User: The target is cytochrome B561 from Pseudomonadota.

Target sequence: MLNSTAQIETSNPSRLIRRLCKHWSHKFEVSFDDQQGRIAFGEAQCLLTAGTGSLTAQVQTEDEAQLTRMETVVADHLQRMSADETFNFVWQR

Starting nanobody, numbered sequentially along the chain: QVQLVESGGGLVQPGGSLRLSCAASGRGFSKLMINWVRQPPGKGLEWVSGITAKGSKKTYADSVEGRFTIIRDNDKKMVYLQMTSLKTEDTAVYYCAKGFYDGDDQLLTYEGQGTQVTVSS

Here is the predicted structure of the unmutated complex.
Amino acid sequence: MLNSTAQIETSNPSRLIRRLCKHWSHKFEVSFDDQQGRIAFGEAQCLLTAGTGSLTAQVQTEDEAQLTRMETVVADHLQRMSADETFNFVWQR
Amino acid sequence: QVQLVESGGGLVQPGGSLRLSCAASGRGFSKLMINWVRQPPGKGLEWVSGITAKGSKKTYADSVEGRFTIIRDNDKKMVYLQMTSLKTEDTAVYYCAKGFYDGDDQLLTYEGQGTQVTVSS
């Protein structure tokens, strides 16, 4: 199991969790509340955790190529879920 | 690791029906999302349908919605594509693939030889 984690600054991490999870709920198995979210992409998954003024995103998969691709997909989608914030993703493996 | 092998293709007339099978071997099938993709003659691959690991969500390309049904049986390690009201434009080699597809982004892995579906008078 490979992992990659990024933390971004945001004024409303719960809203990002809710918007991303609802966006993907028609295609994927998803669970979420105001503090945490999980999206299952088959062998890969994304975990979201709200902090104070922050959101932590973690991607897990068994394949390095999938990990790199999922980092991009998650970052792009989180950026699209924001109304007026620009995020800088630094993924740590 | 899971291997996926397609079967069930053939020659059918327009308006006909056909059921494709995707047989899995190896471990972890019940954790995989499975998709059908197809390659029409002389064209690139296009996504057809997808199903979540538990089968709770099914999605379809607009061109096949209402005519094709994706079905999974995790006990038998099988995914099926039930095709009805077939059209000549459905002629393609069909592959089953594991992985991610959300309409904008994809990460799909295809390992089998595919199964030929030909819709012709």

Reply: All structures and binding effects here are computed from modelled interfaces, not measured.

User: What happens to binding in the nanobody's Lys57Glu variant?

Reply: It likely goes down. The swap reverses a charge, but neither version settles convincingly on the target, so no contact explains the drop. The starting nanobody remains the template, the best design so far and the basis for new variants.

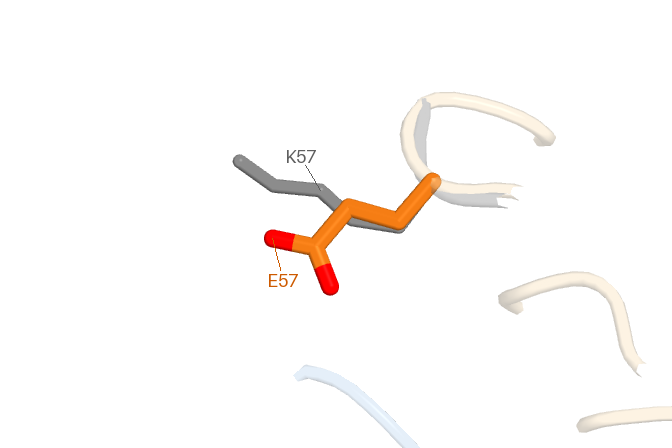
Lys57Glu has its old side chain in gray and its new one in orange, with no target residue (otherwise blue) near enough to draw. The close-ups each come from a single predicted structure, whose polar contacts are dashed; the discussion ignores those that don't recur across predictions.

User: What's the binding outcome of Lys31Gln, Thr59Tyr and Lys98Tyr together?

Reply: A predicted reduction. The binder gives up two positive charges and gains two aromatic rings. Its placement is still uncertain, and no single swap can be blamed.

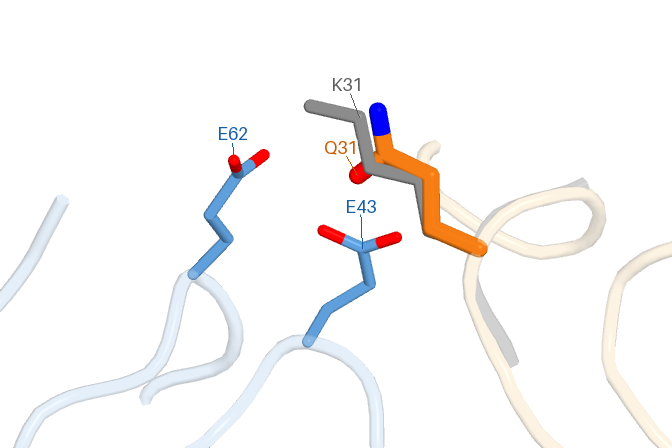
Lys31Gln is shown with target Glu43 and Glu62.

User: Would the Met33Val variant bind better or worse than the template?

Reply: Worse, by the prediction. A long, flexible side chain becomes a short, branched one. Lost reach could matter, but there is no dependable structure to check that against.

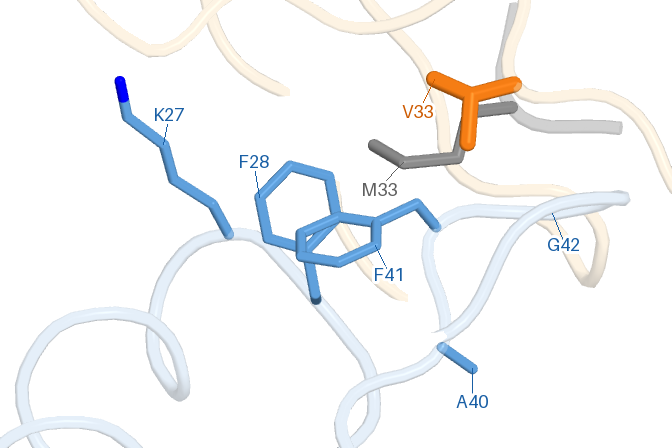
Met33Val appears with target Phe28, Phe41 and Gly42.

User: Characterise the effect of Thr52Asn with Asp105Arg.

Reply: Unfavourable: predicted binding suffers. Position 52 trades a hydroxyl for an amide, and 105 turns from negative to positive. The binding geometry is unresolved, and so is the cause.

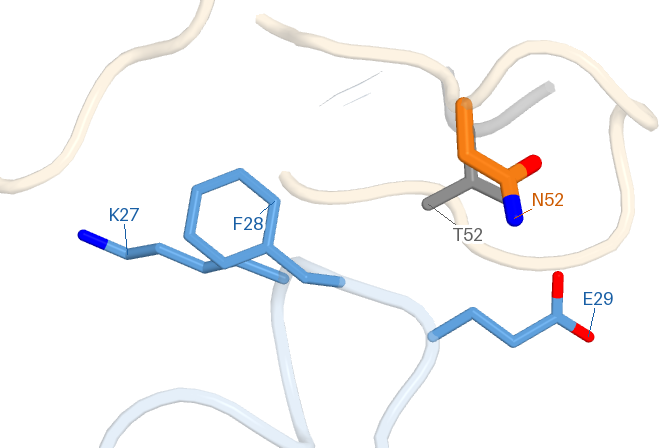
Thr52Asn is shown with target Lys27, Phe28 and Glu29.

User: Is combining Phe100Ile, Asp104Tyr and Asp105Ser likely to hurt the interaction?

Reply: Yes, it likely hurts. These swaps remove a ring and two acids from CDR3, the binder's third variable loop, and add a ring at 104. The models are too uncertain to show which change matters.

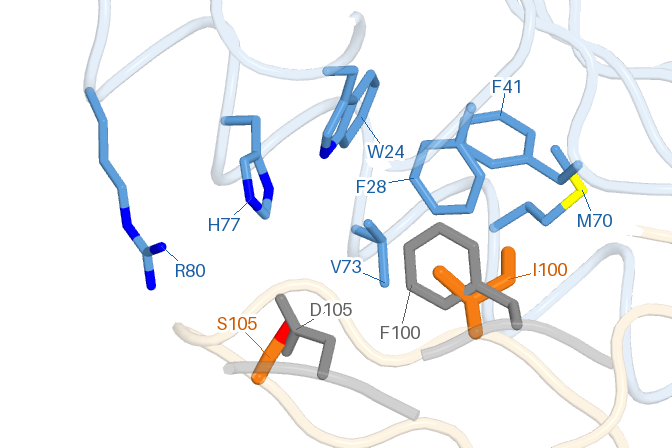
Phe100Ile and Asp105Ser appear with target Trp24, Phe28, Phe41, Val73 and His77.

User: Would Met33Ile with Gln106Ser help or hurt?

Reply: Neither, really, in the prediction. Position 33 stays hydrophobic and 106 stays polar, and the binder still has no clear seat. Neither swap is kept.

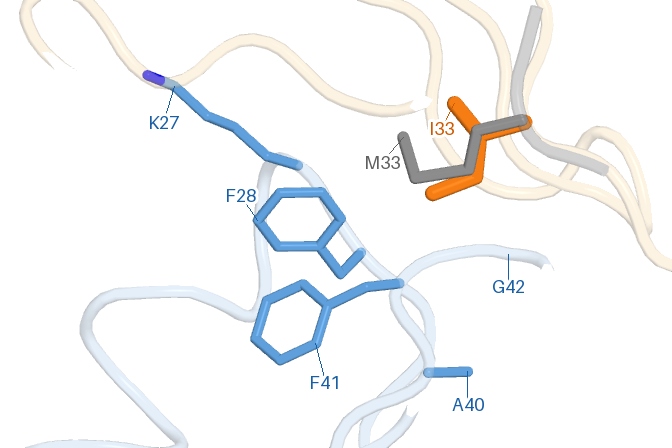
Met33Ile is shown with target Phe28, Phe41 and Gly42.

User: What happens to binding with Tyr101Gly and Asp105Leu?

Reply: It likely goes down. Glycine may loosen CDR3, while leucine replaces a charge with a greasy group, but there are no trustworthy contacts to support either explanation.

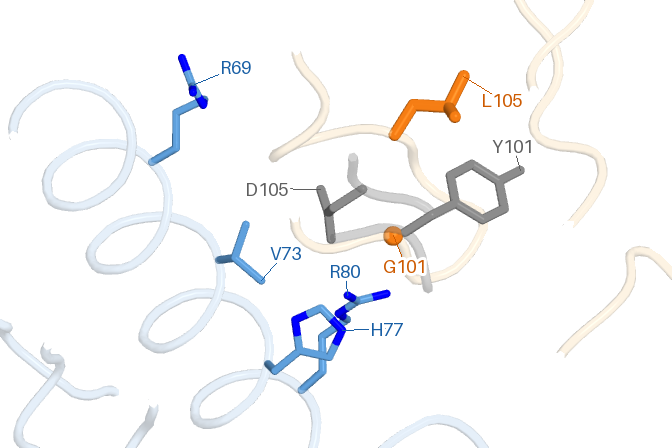
Tyr101Gly and Asp105Leu appear with target Arg69, Val73, His77 and Arg80.

User: What's the outcome of Leu32Phe, Met33Glu and Lys54Arg?

Reply: A reduction in predicted binding. The variant adds bulk at 32 and an acid at 33, and keeps 54 positive. Neither it nor the template docks reliably, which leaves the reason open.

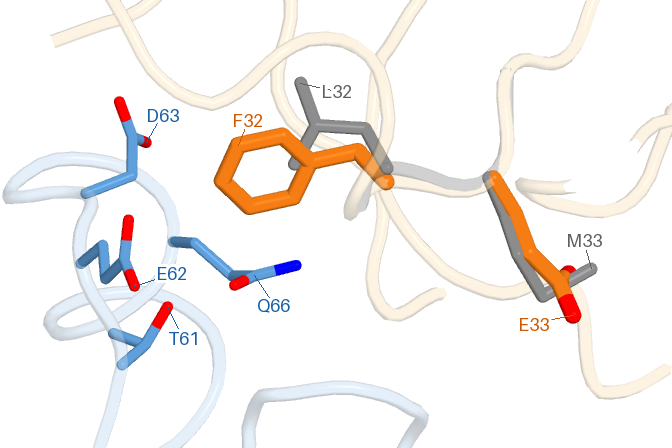
Leu32Phe and Met33Glu are shown in the variant's pose with target Thr61, Glu62, Asp63 and Gln66.

User: Would Asp102Ser bind better or worse than the template?

Reply: Neither; it is predicted to be about the same. With the binder's position undetermined, that says little about what this acid could do in a formed interface. The starting nanobody is still the template.

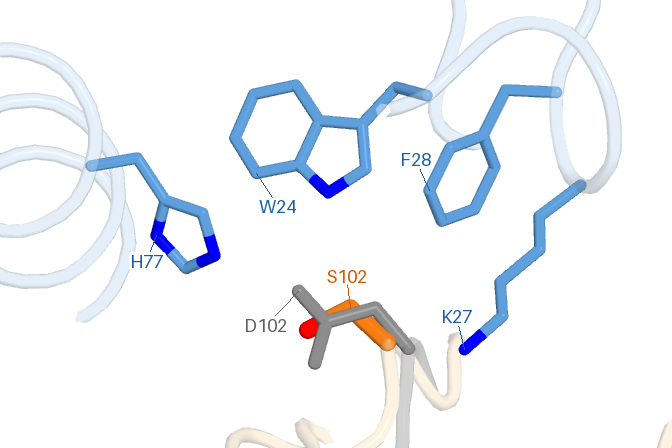
Asp102Ser appears with target Trp24, Lys27, Phe28 and His77.

User: Characterise the effect of Ser56Thr, Asp105Tyr and Gln106Asn.

Reply: Favourable: predicted binding improves, and the binder now takes a credible position on the target. Its Tyr105 lies against Val73 and His77 on a target helix and hydrogen-bonds to Asp76 there. Its Thr56 hydrogen-bonds to Glu29 in a target loop, while Asn106 makes no lasting contact.

Tyrosine plausibly suits this helix because the ring covers nonpolar surface and the hydroxyl can donate to an acid, which the old aspartate might repel. The swaps arrive together, though, so none earns sole credit. All three enter the template.

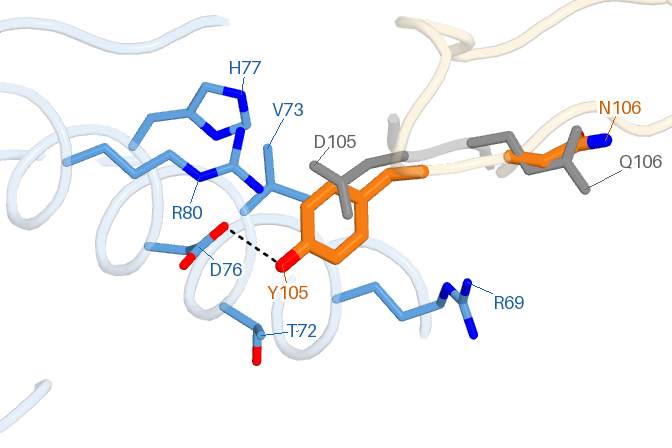
Asp105Tyr and Gln106Asn are shown with target Arg69, Val73, Asp76 and His77.

User: Are Thr52His, Lys54Arg and Thr56Lys together likely to hurt?

Reply: Yes, they likely hurt a great deal. In the template, all three positions meet target Glu29: Thr52 and Thr56 hydrogen-bond to it, and Lys54 does so through a backbone bond. Thr52 also rests against target Phe28. The variant no longer docks convincingly. Extra positive charge might seem to suit a glutamate, but these larger side chains probably disrupt a close-fitting hydrogen-bond arrangement.

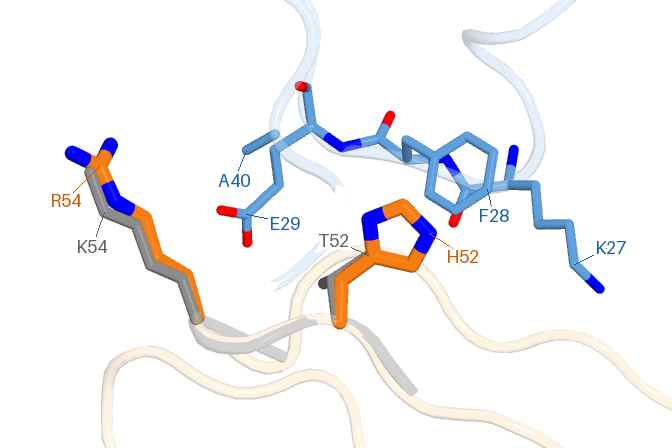
Thr52His and Lys54Arg are overlaid on the template's pose with target Lys27, Phe28, Glu29 and Ala40.

User: Would Ala53Gly with Tyr105Asp help or hurt?

Reply: Hurt, and badly, according to the prediction. Binder Ala53 only grazes target Glu29, whereas Tyr105 engages target Val73, Asp76 and His77. After the swaps, the binder's placement becomes uncertain again. Losing the ring and putting an acid near Asp76 is the likelier cause, though a more flexible glycine at 53 may contribute.

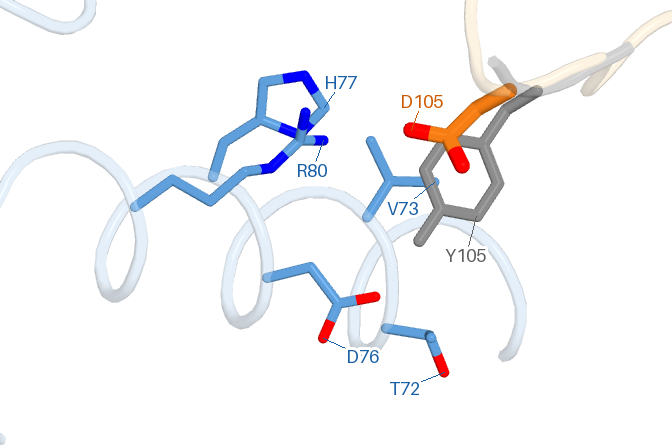
Tyr105Asp appears with target Val73, Asp76 and His77.

User: What happens to binding with Asp104Glu and Tyr105Lys?

Reply: It likely goes down. Binder Asp104 forms a salt bridge with target Arg80 and Tyr105 sits on the same helix, but neither replacement holds a steady contact. Elsewhere, binder Lys54 and Asp102 lose hydrogen bonds to target Glu29 and His77 respectively, and binder Phe100 leaves target Val73. A new backbone hydrogen bond between binder Asn106 and target Arg69 apparently cannot compensate.

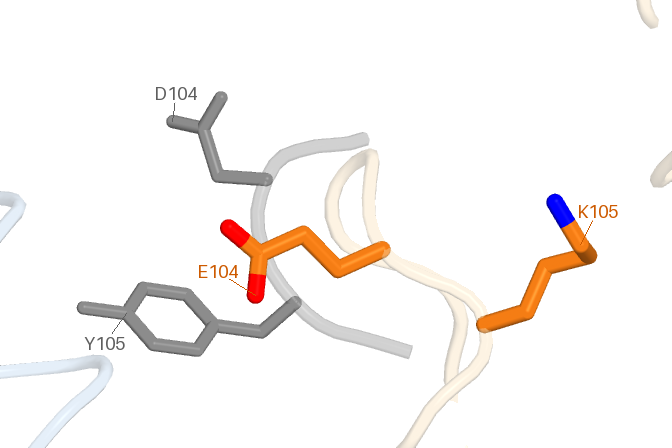
Asp104Glu and Tyr105Lys are shown in the variant's pose, with no target residue near enough to draw.

User: What's the binding outcome of Met33Ile with Lys54Ser?

Reply: A predicted improvement. Ile33 keeps methionine's contacts with target Phe28 and Phe41 and also reaches Gly42. Ser54 retains the backbone hydrogen bond to target Glu29 and replaces lysine's packing there with a further hydrogen bond. Nearby, binder Thr59 gains a hydrogen bond to target Lys27 as binder Lys57 stops leaning on it.

A branched hydrophobe may fit the aromatic patch more snugly, and a small hydroxyl may suit the glutamate, but their shares can't be separated. Both swaps join the template.

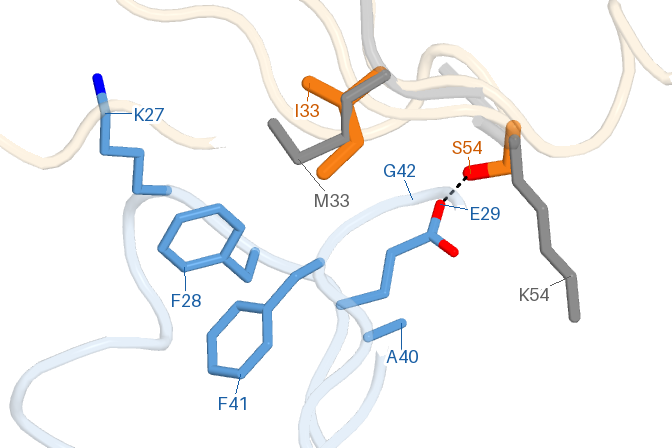
Met33Ile and Lys54Ser appear with target Phe28, Glu29, Phe41 and Gly42.

User: Would Lys98Trp with Phe100Met bind better or worse than that template?

Reply: Far worse, by the prediction. Binder Lys98 forms a salt bridge with target Glu43, which the uncharged tryptophan only brushes. Met100 touches the same target residues as Phe100: Trp24, Phe28, Phe41, Met70 and Val73. The bond from binder Thr59 to target Lys27 also goes. The lost charge pair is the most visible explanation, although methionine may also fill the hydrophobic cluster less well than a rigid ring.

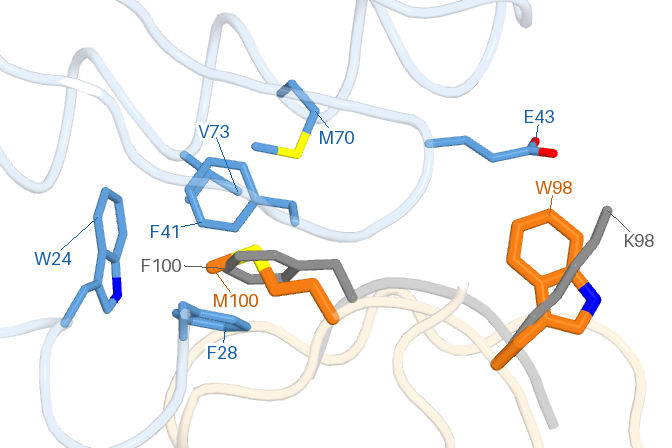
Lys98Trp and Phe100Met are shown with target Trp24, Phe28, Phe41, Glu43, Met70 and Val73.

User: Characterise the effect of Ser54Asn, Phe100Met and Leu107Asn.

Reply: Strongly unfavourable: predicted binding falls sharply. Here Met100 loses phenylalanine's contacts with target Trp24 and Val73. Asn54 still bonds to target Glu29, but binder Thr52 and Thr56 no longer do, and Thr59 loses its bond to target Lys27. Asn107 trades leucine's packing against target Arg69 for a hydrogen bond, and binder Asn106 adds a backbone bond to that arginine. The new polar contacts seem a poor exchange for the lost packing and threonine bonds.

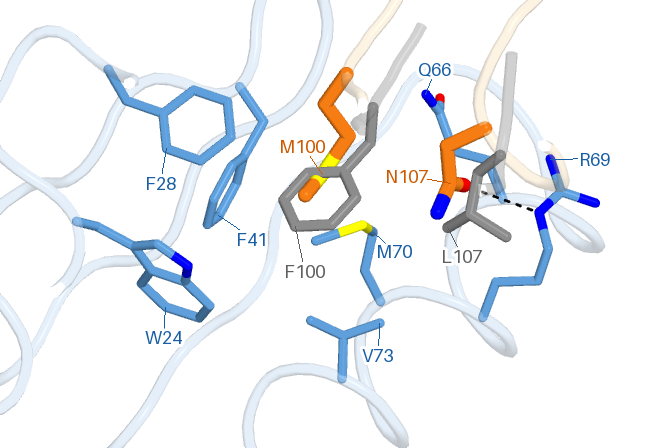
Phe100Met and Leu107Asn appear with target Trp24, Phe28, Phe41, Arg69, Met70 and Val73.

User: Is Tyr105Ala likely to hurt the interaction?

Reply: Yes, it likely hurts severely. Alanine still touches target Val73, but loses the packing against Asp76 and His77 and the hydrogen bond to Asp76. Binder Thr59 also loses its bond to target Lys27. This lone swap isolates the importance of Tyr105, though it doesn't distinguish the ring's contribution from the hydroxyl's.

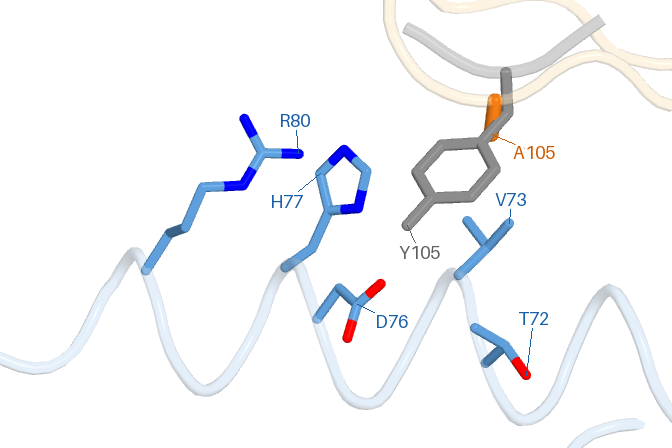
Tyr105Ala is shown with target Val73, Asp76 and His77.

User: Would Leu107Phe help or hurt?

Reply: It is predicted to help. Both side chains rest against target Arg69, so the contacts alone don't explain the gain. A flat ring may cover the arginine better or form a cation–π interaction with it. Phe107 joins the template.

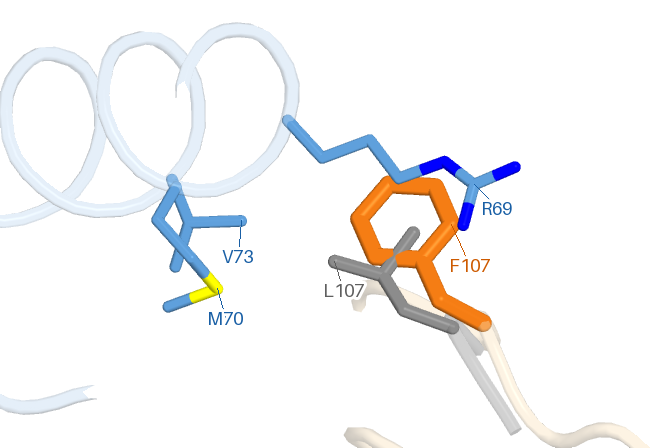
Leu107Phe appears with target Arg69, Met70 and Val73.

User: What happens to binding with Leu32Tyr and Tyr105Lys?

Reply: It likely goes down steeply. In the template, Leu32 lies against target Glu43, and Tyr105 spans target Thr72, Val73, Asp76 and His77. The variant has no reliable placement. Lysine probably cannot replace the ring's broad contact, even with an acid nearby, though added bulk at 32 could also be responsible. The template is unchanged.

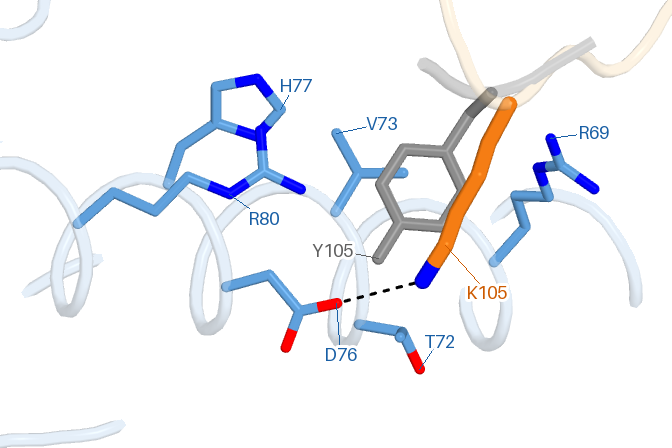
Tyr105Lys is shown with target Thr72, Val73, Asp76 and His77.

User: Which design comes out best overall?

Reply: The template carrying Met33Ile, Lys54Ser, Ser56Thr, Asp105Tyr, Gln106Asn and Leu107Phe. It is predicted to bind far better than the start, with moderate confidence in the modelled interface.

Its sequence: QVQLVESGGGLVQPGGSLRLSCAASGRGFSKLIINWVRQPPGKGLEWVSGITASGTKKTYADSVEGRFTIIRDNDKKMVYLQMTSLKTEDTAVYYCAKGFYDGDYNFLTYEGQGTQVTVSS

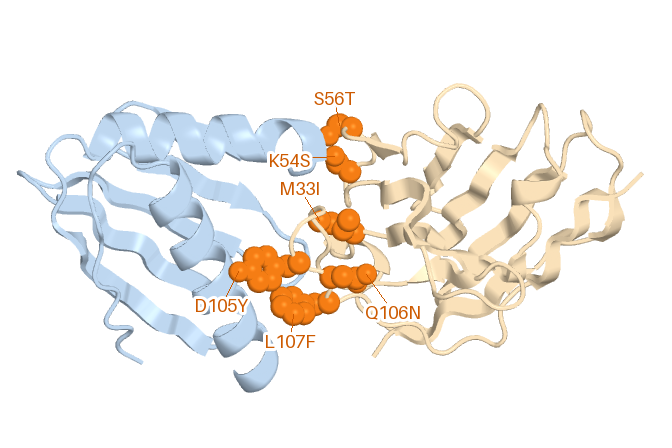
The whole final complex shows the target in pale blue and the binder in pale orange, with side chains that differ from the start as orange spheres.

User: What does this target want from a binder?

Reply: The predictions favour aromatic and hydrophobic packing surrounded by well-placed polar groups. Single swaps give the clearest support for binder Tyr105, which covers the target helix from Thr72 to His77 and bonds to Asp76, and for Phe107 against target Arg69. Binder Phe100 sits among target Trp24, Phe28, Phe41, Met70 and Val73, with the binder's branched Ile33 sharing that patch, although neither is varied alone in the formed interface.

Around target Glu29, the models favour small hydroxyl side chains: binder Thr52, Ser54 and Thr56. They also pair binder Lys98 with target Glu43, where binder Leu32 packs as well, and binder Asp104 with target Arg80. Further hydrogen bonds run from binder Asp102 to target Trp24 and His77, from Thr59 to target Lys27, and from Lys57 to the backbone of target Ser25.

The predictions argue against a small or charged residue at 105. From combined swaps, and so less certainly, they also discourage bulky side chains around target Glu29, giving up either salt bridge, and trading the packing at 100 and 107 for flexible or polar groups.